Nanobody edits at the surface of a Sphingobacterium DUF4833 protein

The target was a DUF4833 domain-containing protein from Sphingobacterium. Its site combined a partly hydrophobic helical patch with neighbouring strands and loops.

Target sequence: MKNLINSIYLLFCTAISSFAQEGYPTPAINPKFLFYIQHSEGHNTYVYEANMIDKLNFDNKNPIKNYRILYDKNGEIRPLTGIQQKFAYGIKSKELENNTFEIKIVSYANQPLYLKIDKTGKPYVETVVNGHKLNLQRIFIKQKEGTSGLGTQVEYLLFYGTDHYGKKVHEKLIP

Starting nanobody (VHH): QVQLQESGGGLVQAGGSLRLSCAASGNIFNINAMGWYRQAPGKEREFVAAINRDGETEYADSVKGRFTISRDNAKNTVYLQMNSLKPEDTAVYYCASIYFDYWGQGTQVTVSS

The two are predicted to dock like this:
């Protein structure tokens, strides 16, 4: 029964979300969804969800779970490997006041994120990019064109989310 | 597209050494962690070694002290120096881009007793 309900929910959200982005898939959204990361060099997607021990409380040691969706391999959902956690997509968290966590992704530690719960009890991640606060939904990493091989650099990151009024916004960060 | 090409495999006697190379083309090295995995016949692919952009390394326990991973950004290449090779090191060795979940085609290493 529970697996059938989850399958119907995921299918429903996937069908809606796949229409929203130019050339890139959108993972299904569920009540614990926070944000995902994508790169310009493929469609594989790295998803972050709140790790709740009950309806109101995060797991204080591990407040976020993440996994990968291998869209380049027919959308297989897999856990991240230990090395991916340590060197790429893992997080470090620090508990703050008021049921808030400062979150840093190990490969992007210069961009702090803030895990919070809104007034309806839904978890979300807040960050500030270019002086603008947003509730984060997606990070898109554009690789620099005209460079090749192992010397290639990130051209920019796009942070997508919503503003205070719920309007969809994005911010470009040039590293 | 990122392309990973391994080289340097071959047949070697136990106690010998080999140096594997992984040439990466495309756009990953400055933000990426690279790794080596291996797969013996009938076994699951297993982690061997990884190096991140900052030069931090990790090794499987079975290879610590014998294998060294390194990177040369000027040559866009990651290396695996394998010393004191044992027959149980026989496998196809794969270079991998950890950030993008991409794999090379593999290079065979065979260690004879």
């Amino acid at each position: 029964m529970k697996n059938l309900i989850n399958s119907i929910y995921l299918l429903f959200c996937t069908a809606i979300s796949s229409f929203a982005q130019e050339g890139y898939p959108t993972p299904a959204i569920n009540p614990k969804f926070l944000f995902y990361i994508q790169h310009s060099e493929g469609h594989n997607t790295y998803v972050y969800e709140a790790n709740m021990i009950d309806k109101l409380n995060f797991d204080n040691k591990n407040p976020i779970k993440n996994y990968r969706i291998l869209y380049d391999k027919n959308g297989e959902i897999r856990p991240l490997t230990g090395i991916q956690q340590k060197f790429a997509y893992g997080i470090k968290s620090k508990e703050l006041e008021n049921n808030t966590f400062e979150i840093k992704i190990v490969s992007y530690a210069n961009q702090p994120l803030y895990l919070k719960i809104d007034k309806t009890g839904k978890p979300y991640v807040e960050t500030v990019v270019n002086g603008h606060k947003l509730n984060l939904q997606r990070i898109f990493i554009k690789q620099k064109e005209g460079t090749s091989g192992l010397g290639t650099q990130v051209e920019y990151l796009l942070f997508y989310g919503t503003d205070h009024y719920g309007k969809k916004v994005h911010e470009k960060l040039i590293p | 597209q990122v392309q990973l090409q391994e080289s340097g495999g071959g047949l070697v006697q136990a106690g010998g050494s080999l140096r594997l190379s992984c040439a990466a083309s495309g756009n990953i090295f400055n933000i990426n962690a690279m790794g080596w995995y291996r797969q013996a016949p009938g076994k699951e692919r297993e982690f061997v070694a990884a190096i991140n952009r900052d030069g931090e390394t990790e090794y499987a326990d079975s290879v610590k002290g014998r294998f060294t991973i390194s990177r040369d950004n000027a040559k866009n290449t990651v290396y695996l120096q394998m010393n004191s090779l044992k027959p149980e090191d026989t496998a196809v060795y794969y270079c991998a881009s950890i950030y993008f979940d991409y794999w090379g085609q593999g290079t065979q290493v065979t260690v004879s007793s």

All structures and binding outcomes were computed predictions, not measurements. Numbering is sequential along each chain, and residues belong to the binder unless marked as the target's.

Initially, A33 and CDR2 gathered around target F87, CDR1 followed the target loop around T152, and CDR3 reached target H39, Y46 and Y89. Each round modified the best design so far, called the reference.

1. N32P, Y99F and F100R were introduced together. N32 had no steady contact, Y99 hydrogen-bonded to the backbone of target F87, and F100 lay against target H39. With these edits, the predicted hold on the target loosened greatly. No reliable pose emerged. The lost hydroxyl, added charge or restrictive proline could each have contributed.

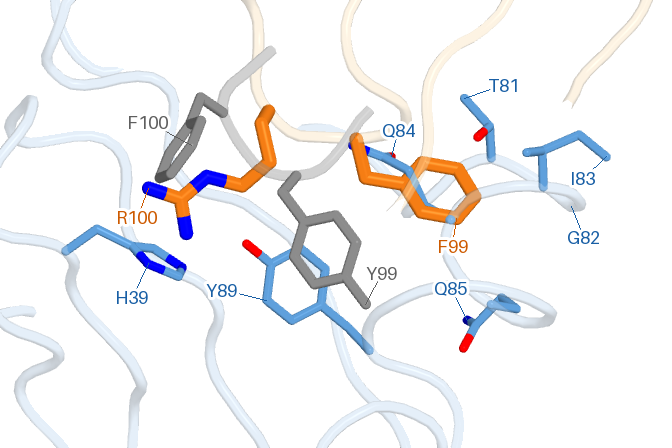
Y99F and F100R laid onto the earlier pose near target H39, Q84 and Y89, with old side chains gray, new ones orange and target residues blue. In every panel, a dashed line is a polar contact in that particular model; the text counts only contacts that most of the models share.

2. F29L, N32D and D101E came next. F29 grazed target T152, N32 had no steady partner, and D101 formed a salt bridge with target R68 and hydrogen bonds with target Y46 and Q84. The variant was predicted to rank above the reference as a binder and replaced it. In a shifted pose, E101 kept the salt bridge and bonded to target N44 and Y46, while Y99 gained target I141. Neither L29 nor D32 made steady contact. The longer acid may have allowed better seating, but its effect was not isolated.

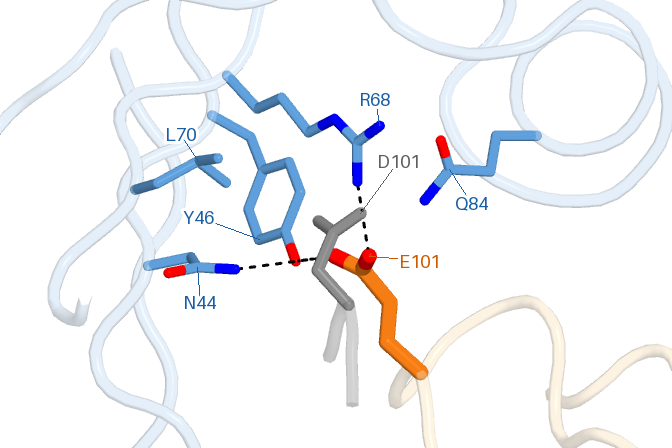
D101E with target N44, Y46, R68 and Q84.

3. A50P, I51L and E56S altered CDR2, where A50 and E56 rested on target F87 and I51 brushed it. The predicted outcome for engagement was a large loss. The binder could not be placed confidently, possibly because proline disrupted the strand facing that ring.

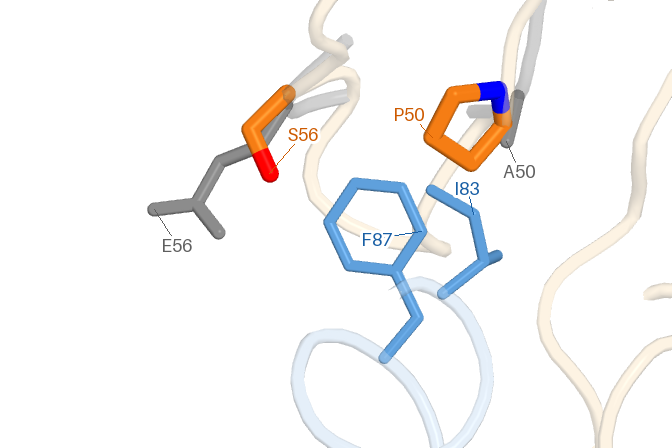
A50P and E56S laid onto the earlier pose beside target I83 and F87.

4. Y102H replaced a ring that only skimmed target E41 and Q143. Per the model, binding moved neither clearly up nor down, and the reference stayed. H102 still grazed target E41, and contacts gained elsewhere brought no evident benefit. The tyrosine probably contributed little in this pose.

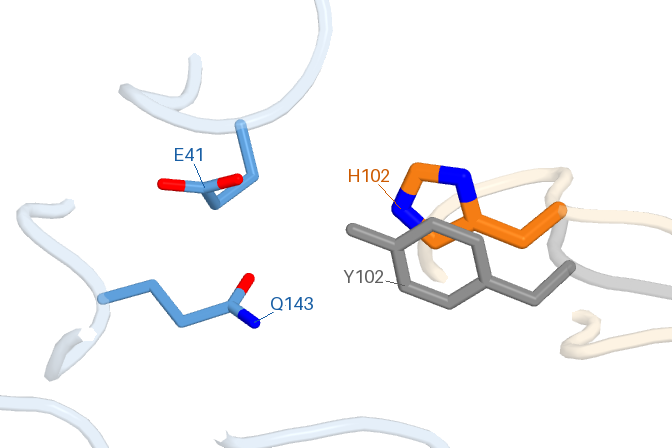
Y102H with target E41 and Q143.

5. I28L, Y99R and Y102S changed two marginal contacts and Y99, which nestled among target H39, A88, Y89, S107, Y108 and I141. The variant's modelled grip loosened sharply. The pose shifted, L28 remained marginal and S102 had no steady partner. R99 hydrogen-bonded to target S107 but lost target Y108 and I141, suggesting that a charge suited this partly nonpolar pocket poorly.

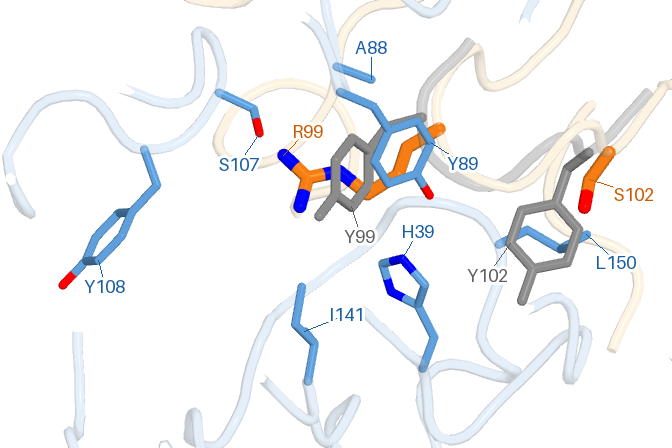
Y99R and Y102S with target Y89, S107, Y108 and I141.

6. I31Q, N52F and Y99G were combined. I31 lightly touched target S107, Y108 and V154, N52 met target F87, and Y99 filled its pocket. With these edits, the computed hold weakened greatly, leaving no dependable pose. Glycine would have emptied the pocket, although the other edits may also have mattered.

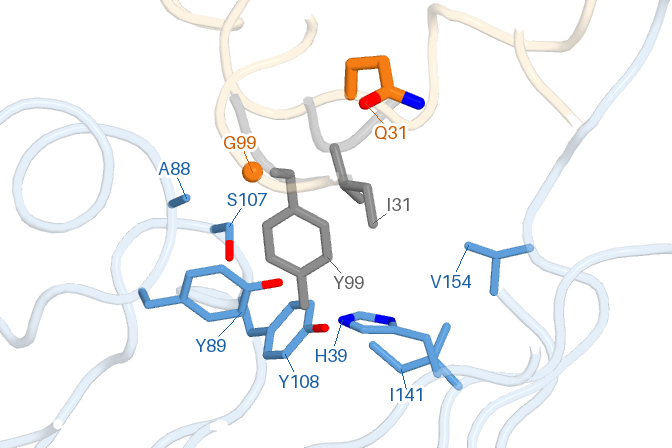
Y99G and I31Q laid onto the earlier pose near target Y89, Y108 and V154.

7. E101S alone removed the carboxylate that paired with target R68 and bonded to target N44 and Y46. The binder was predicted to rank far below the reference and had no reliable placement. Serine presumably lacked the charge and reach for this polar cluster.

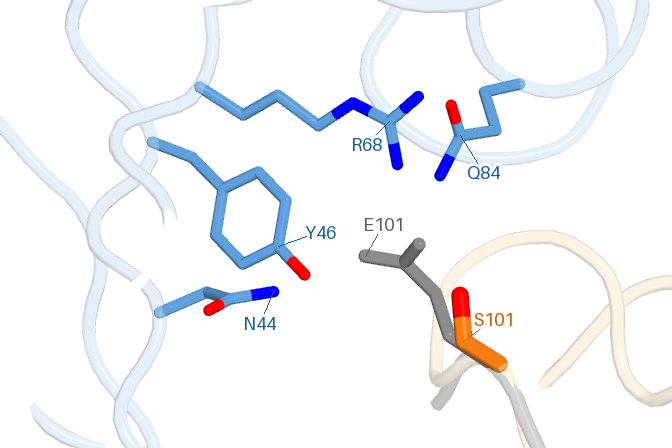
E101S laid onto the earlier pose near target N44, Y46 and R68.

8. N52S, Y99L and F100L followed. N52 touched target F87, Y99 occupied the pocket by target Y89, and F100 contacted target H39 and Q143. The predicted outcome for engagement was an improvement, and all three edits were carried forward. In the shifted pose, S52 retained target F87, L99 kept a backbone bond to target Y89 and added one to target H39, and L100 met target Q143 and V154. E56 gained a salt bridge with target K86. The leucines may have let CDR3 settle better while preserving nonpolar packing, though no edit could be credited alone.

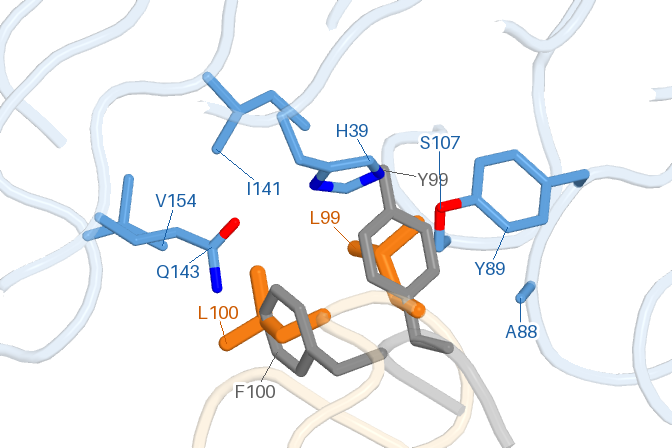
Y99L and F100L with target H39, Y89, Q143 and V154.

9. N27R, S52Q and Y102S were made together. N27 contacted target T152 and the backbone of target Q153, S52 touched target F87, and Y102 now engaged target E41, Q143 and K144. Per the model, binding moved steeply downward. The pose shifted, R27 held only a backbone bond to target T152, Q52 stayed on target F87, and S102 lacked steady contact. The losses at 27 and 102 were plausible causes.

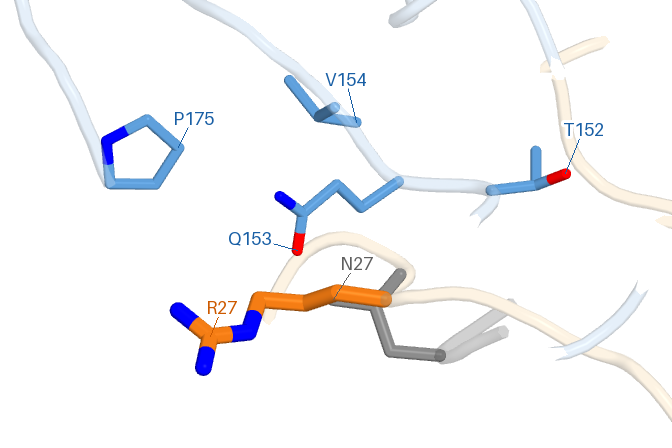
N27R with target T152, Q153, V154 and P175.

10. L99R replaced the leucine lying against target H39, A88, Y89 and S107. The variant's predicted grip loosened. R99 kept most of those contacts and bonded to target T152, but the binder shifted and I31 left target V154. This single edit supported the inference that the pocket preferred an uncharged, hydrophobic occupant.

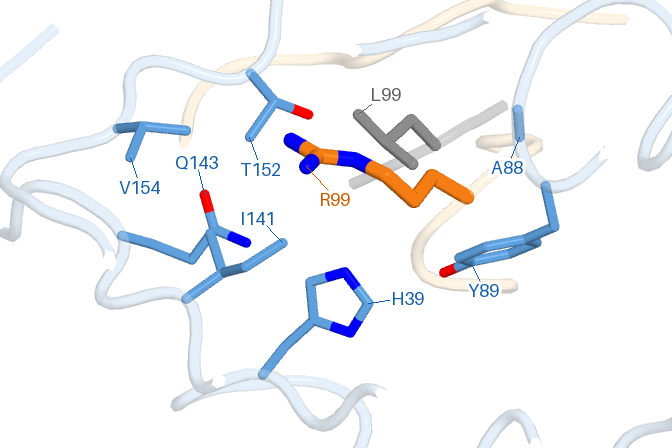
L99R with target H39, A88, Y89 and T152.

11. Y102Q exchanged the ring that lay on target E41 and Q143 and bonded to target Q143 and K144. With this edit, the modelled hold tightened, and the variant became the reference. Q102 instead hydrogen-bonded to target T152 and the backbone of target G149. As the pose shifted, S25 and N27 formed backbone bonds with target L150 and T152, respectively, and C22 met target L150. The flexible amide apparently helped secure this loop against the nanobody.

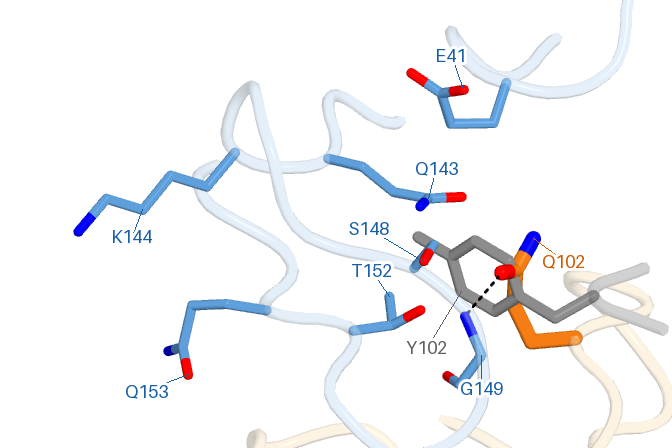
Y102Q with target E41, Q143, G149 and T152.

12. I31L, A50K and E101D were combined. I31 touched target V154 and P175, A50 abutted target F87, and E101 now bonded to target Q84. The variant was expected to rank far below the reference, and no trustworthy pose was found. Aspartate had been accommodated in the starting design, so crowding by lysine was a plausible, unisolated cause.

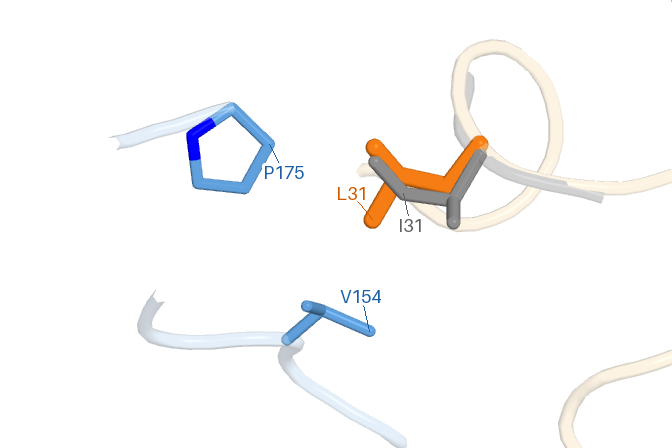
I31L laid onto the earlier pose beside target V154 and P175.

13. R53S, T57P and L99G came next. R53 bonded to the backbone of target S107, T57 skimmed target K86 and F87, and L99 sat among target A88, Y89, S107 and Y108. The computed outcome for engagement was a large loss, with placement uncertain. As in round 6, an emptied pocket may have contributed, here alongside a lost bond and a proline.

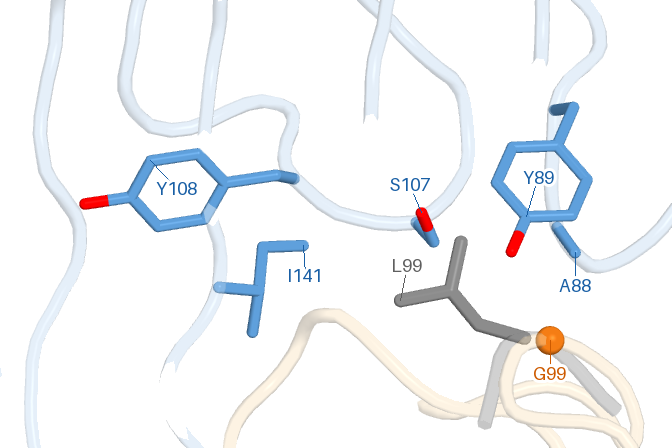
L99G with target A88, Y89, S107 and Y108.

14. I51Y enlarged a residue that scarcely reached target F87. Per the model, binding fell far below the reference. Y51 remained marginal, while C22, S25 and N27 lost the loop contacts gained in round 11. Local contacts did not explain this; tyrosine may have disturbed the nanobody's own packing.

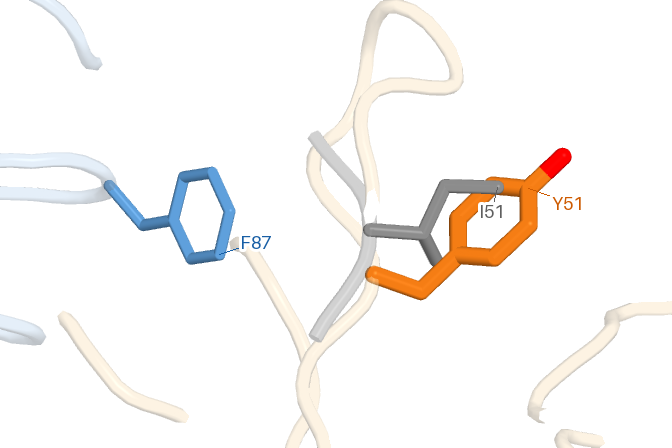
I51Y with target F87.

15. A33Y, S52G and L100V altered two small residues against target F87 and the leucine against target H39 and I141. The variant's predicted grip loosened greatly, and its pose was unresolved. Tyrosine may have crowded target F87, or the smaller replacements may have left gaps.

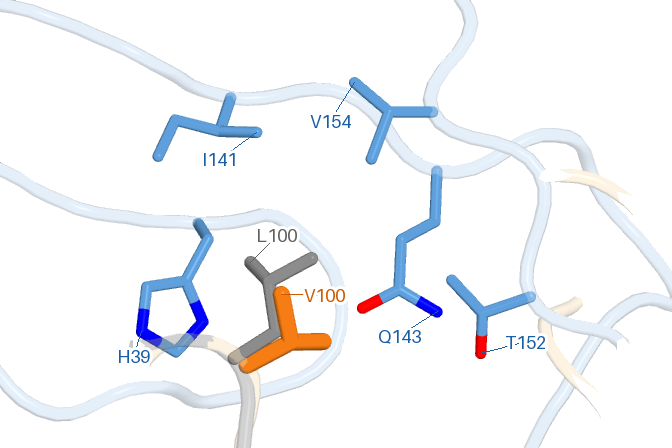
L100V laid onto the earlier pose near target H39, I141 and Q143.

16. N27Q lengthened a residue that bonded to the backbone of target T152 and V154 and lay along target Q153. With this edit, the computed hold slackened greatly. In a shifted pose, Q27 retained only target Q153, and C22 and S25 lost target L150. One extra methylene apparently spoiled the fit to the loop.

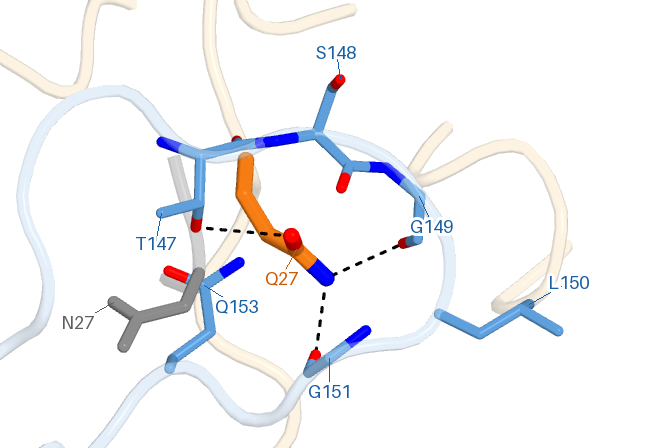
N27Q, with the old binder laid onto the new pose, near target G149, L150 and Q153.

The best design came from round 11 and carried F29L, N32D, N52S, Y99L, F100L, D101E and Y102Q. It had a confidently modelled interface and was predicted to bind far better than the start.

Final sequence: QVQLQESGGGLVQAGGSLRLSCAASGNILNIDAMGWYRQAPGKEREFVAAISRDGETEYADSVKGRFTISRDNAKNTVYLQMNSLKPEDTAVYYCASILLEQWGQGTQVTVSS

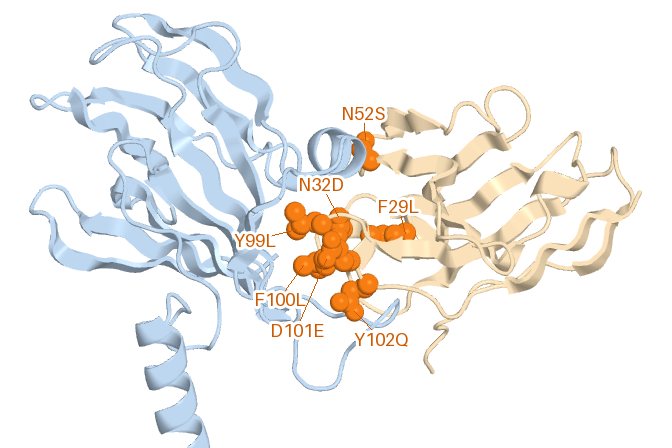
The final complex, with the target pale blue, the binder pale orange and side chains that differ from the start as orange spheres.

Overall, the predictions favored engaging three neighbouring surfaces. At the helical patch, small residues at 33, 50 and 52 surrounded target F87, hydrophobic F47 and I98 covered target I83, and acidic E56 and E58 paired with target K86. In the adjoining pocket and strands, leucines at 99 and 100 supplied nonpolar packing, with glutamate preferred over serine at 101. Along the target loop from G149 to V154, the model favored asparagine at 27 and glutamine at 102, with I31 against target V154 and the framework around target L150. Single edits argued against arginine at 99, tyrosine at 51 and a longer amide at 27. Glycine at 99, CDR prolines and bulky residues facing target F87 were also disfavored, although only in combination with other edits.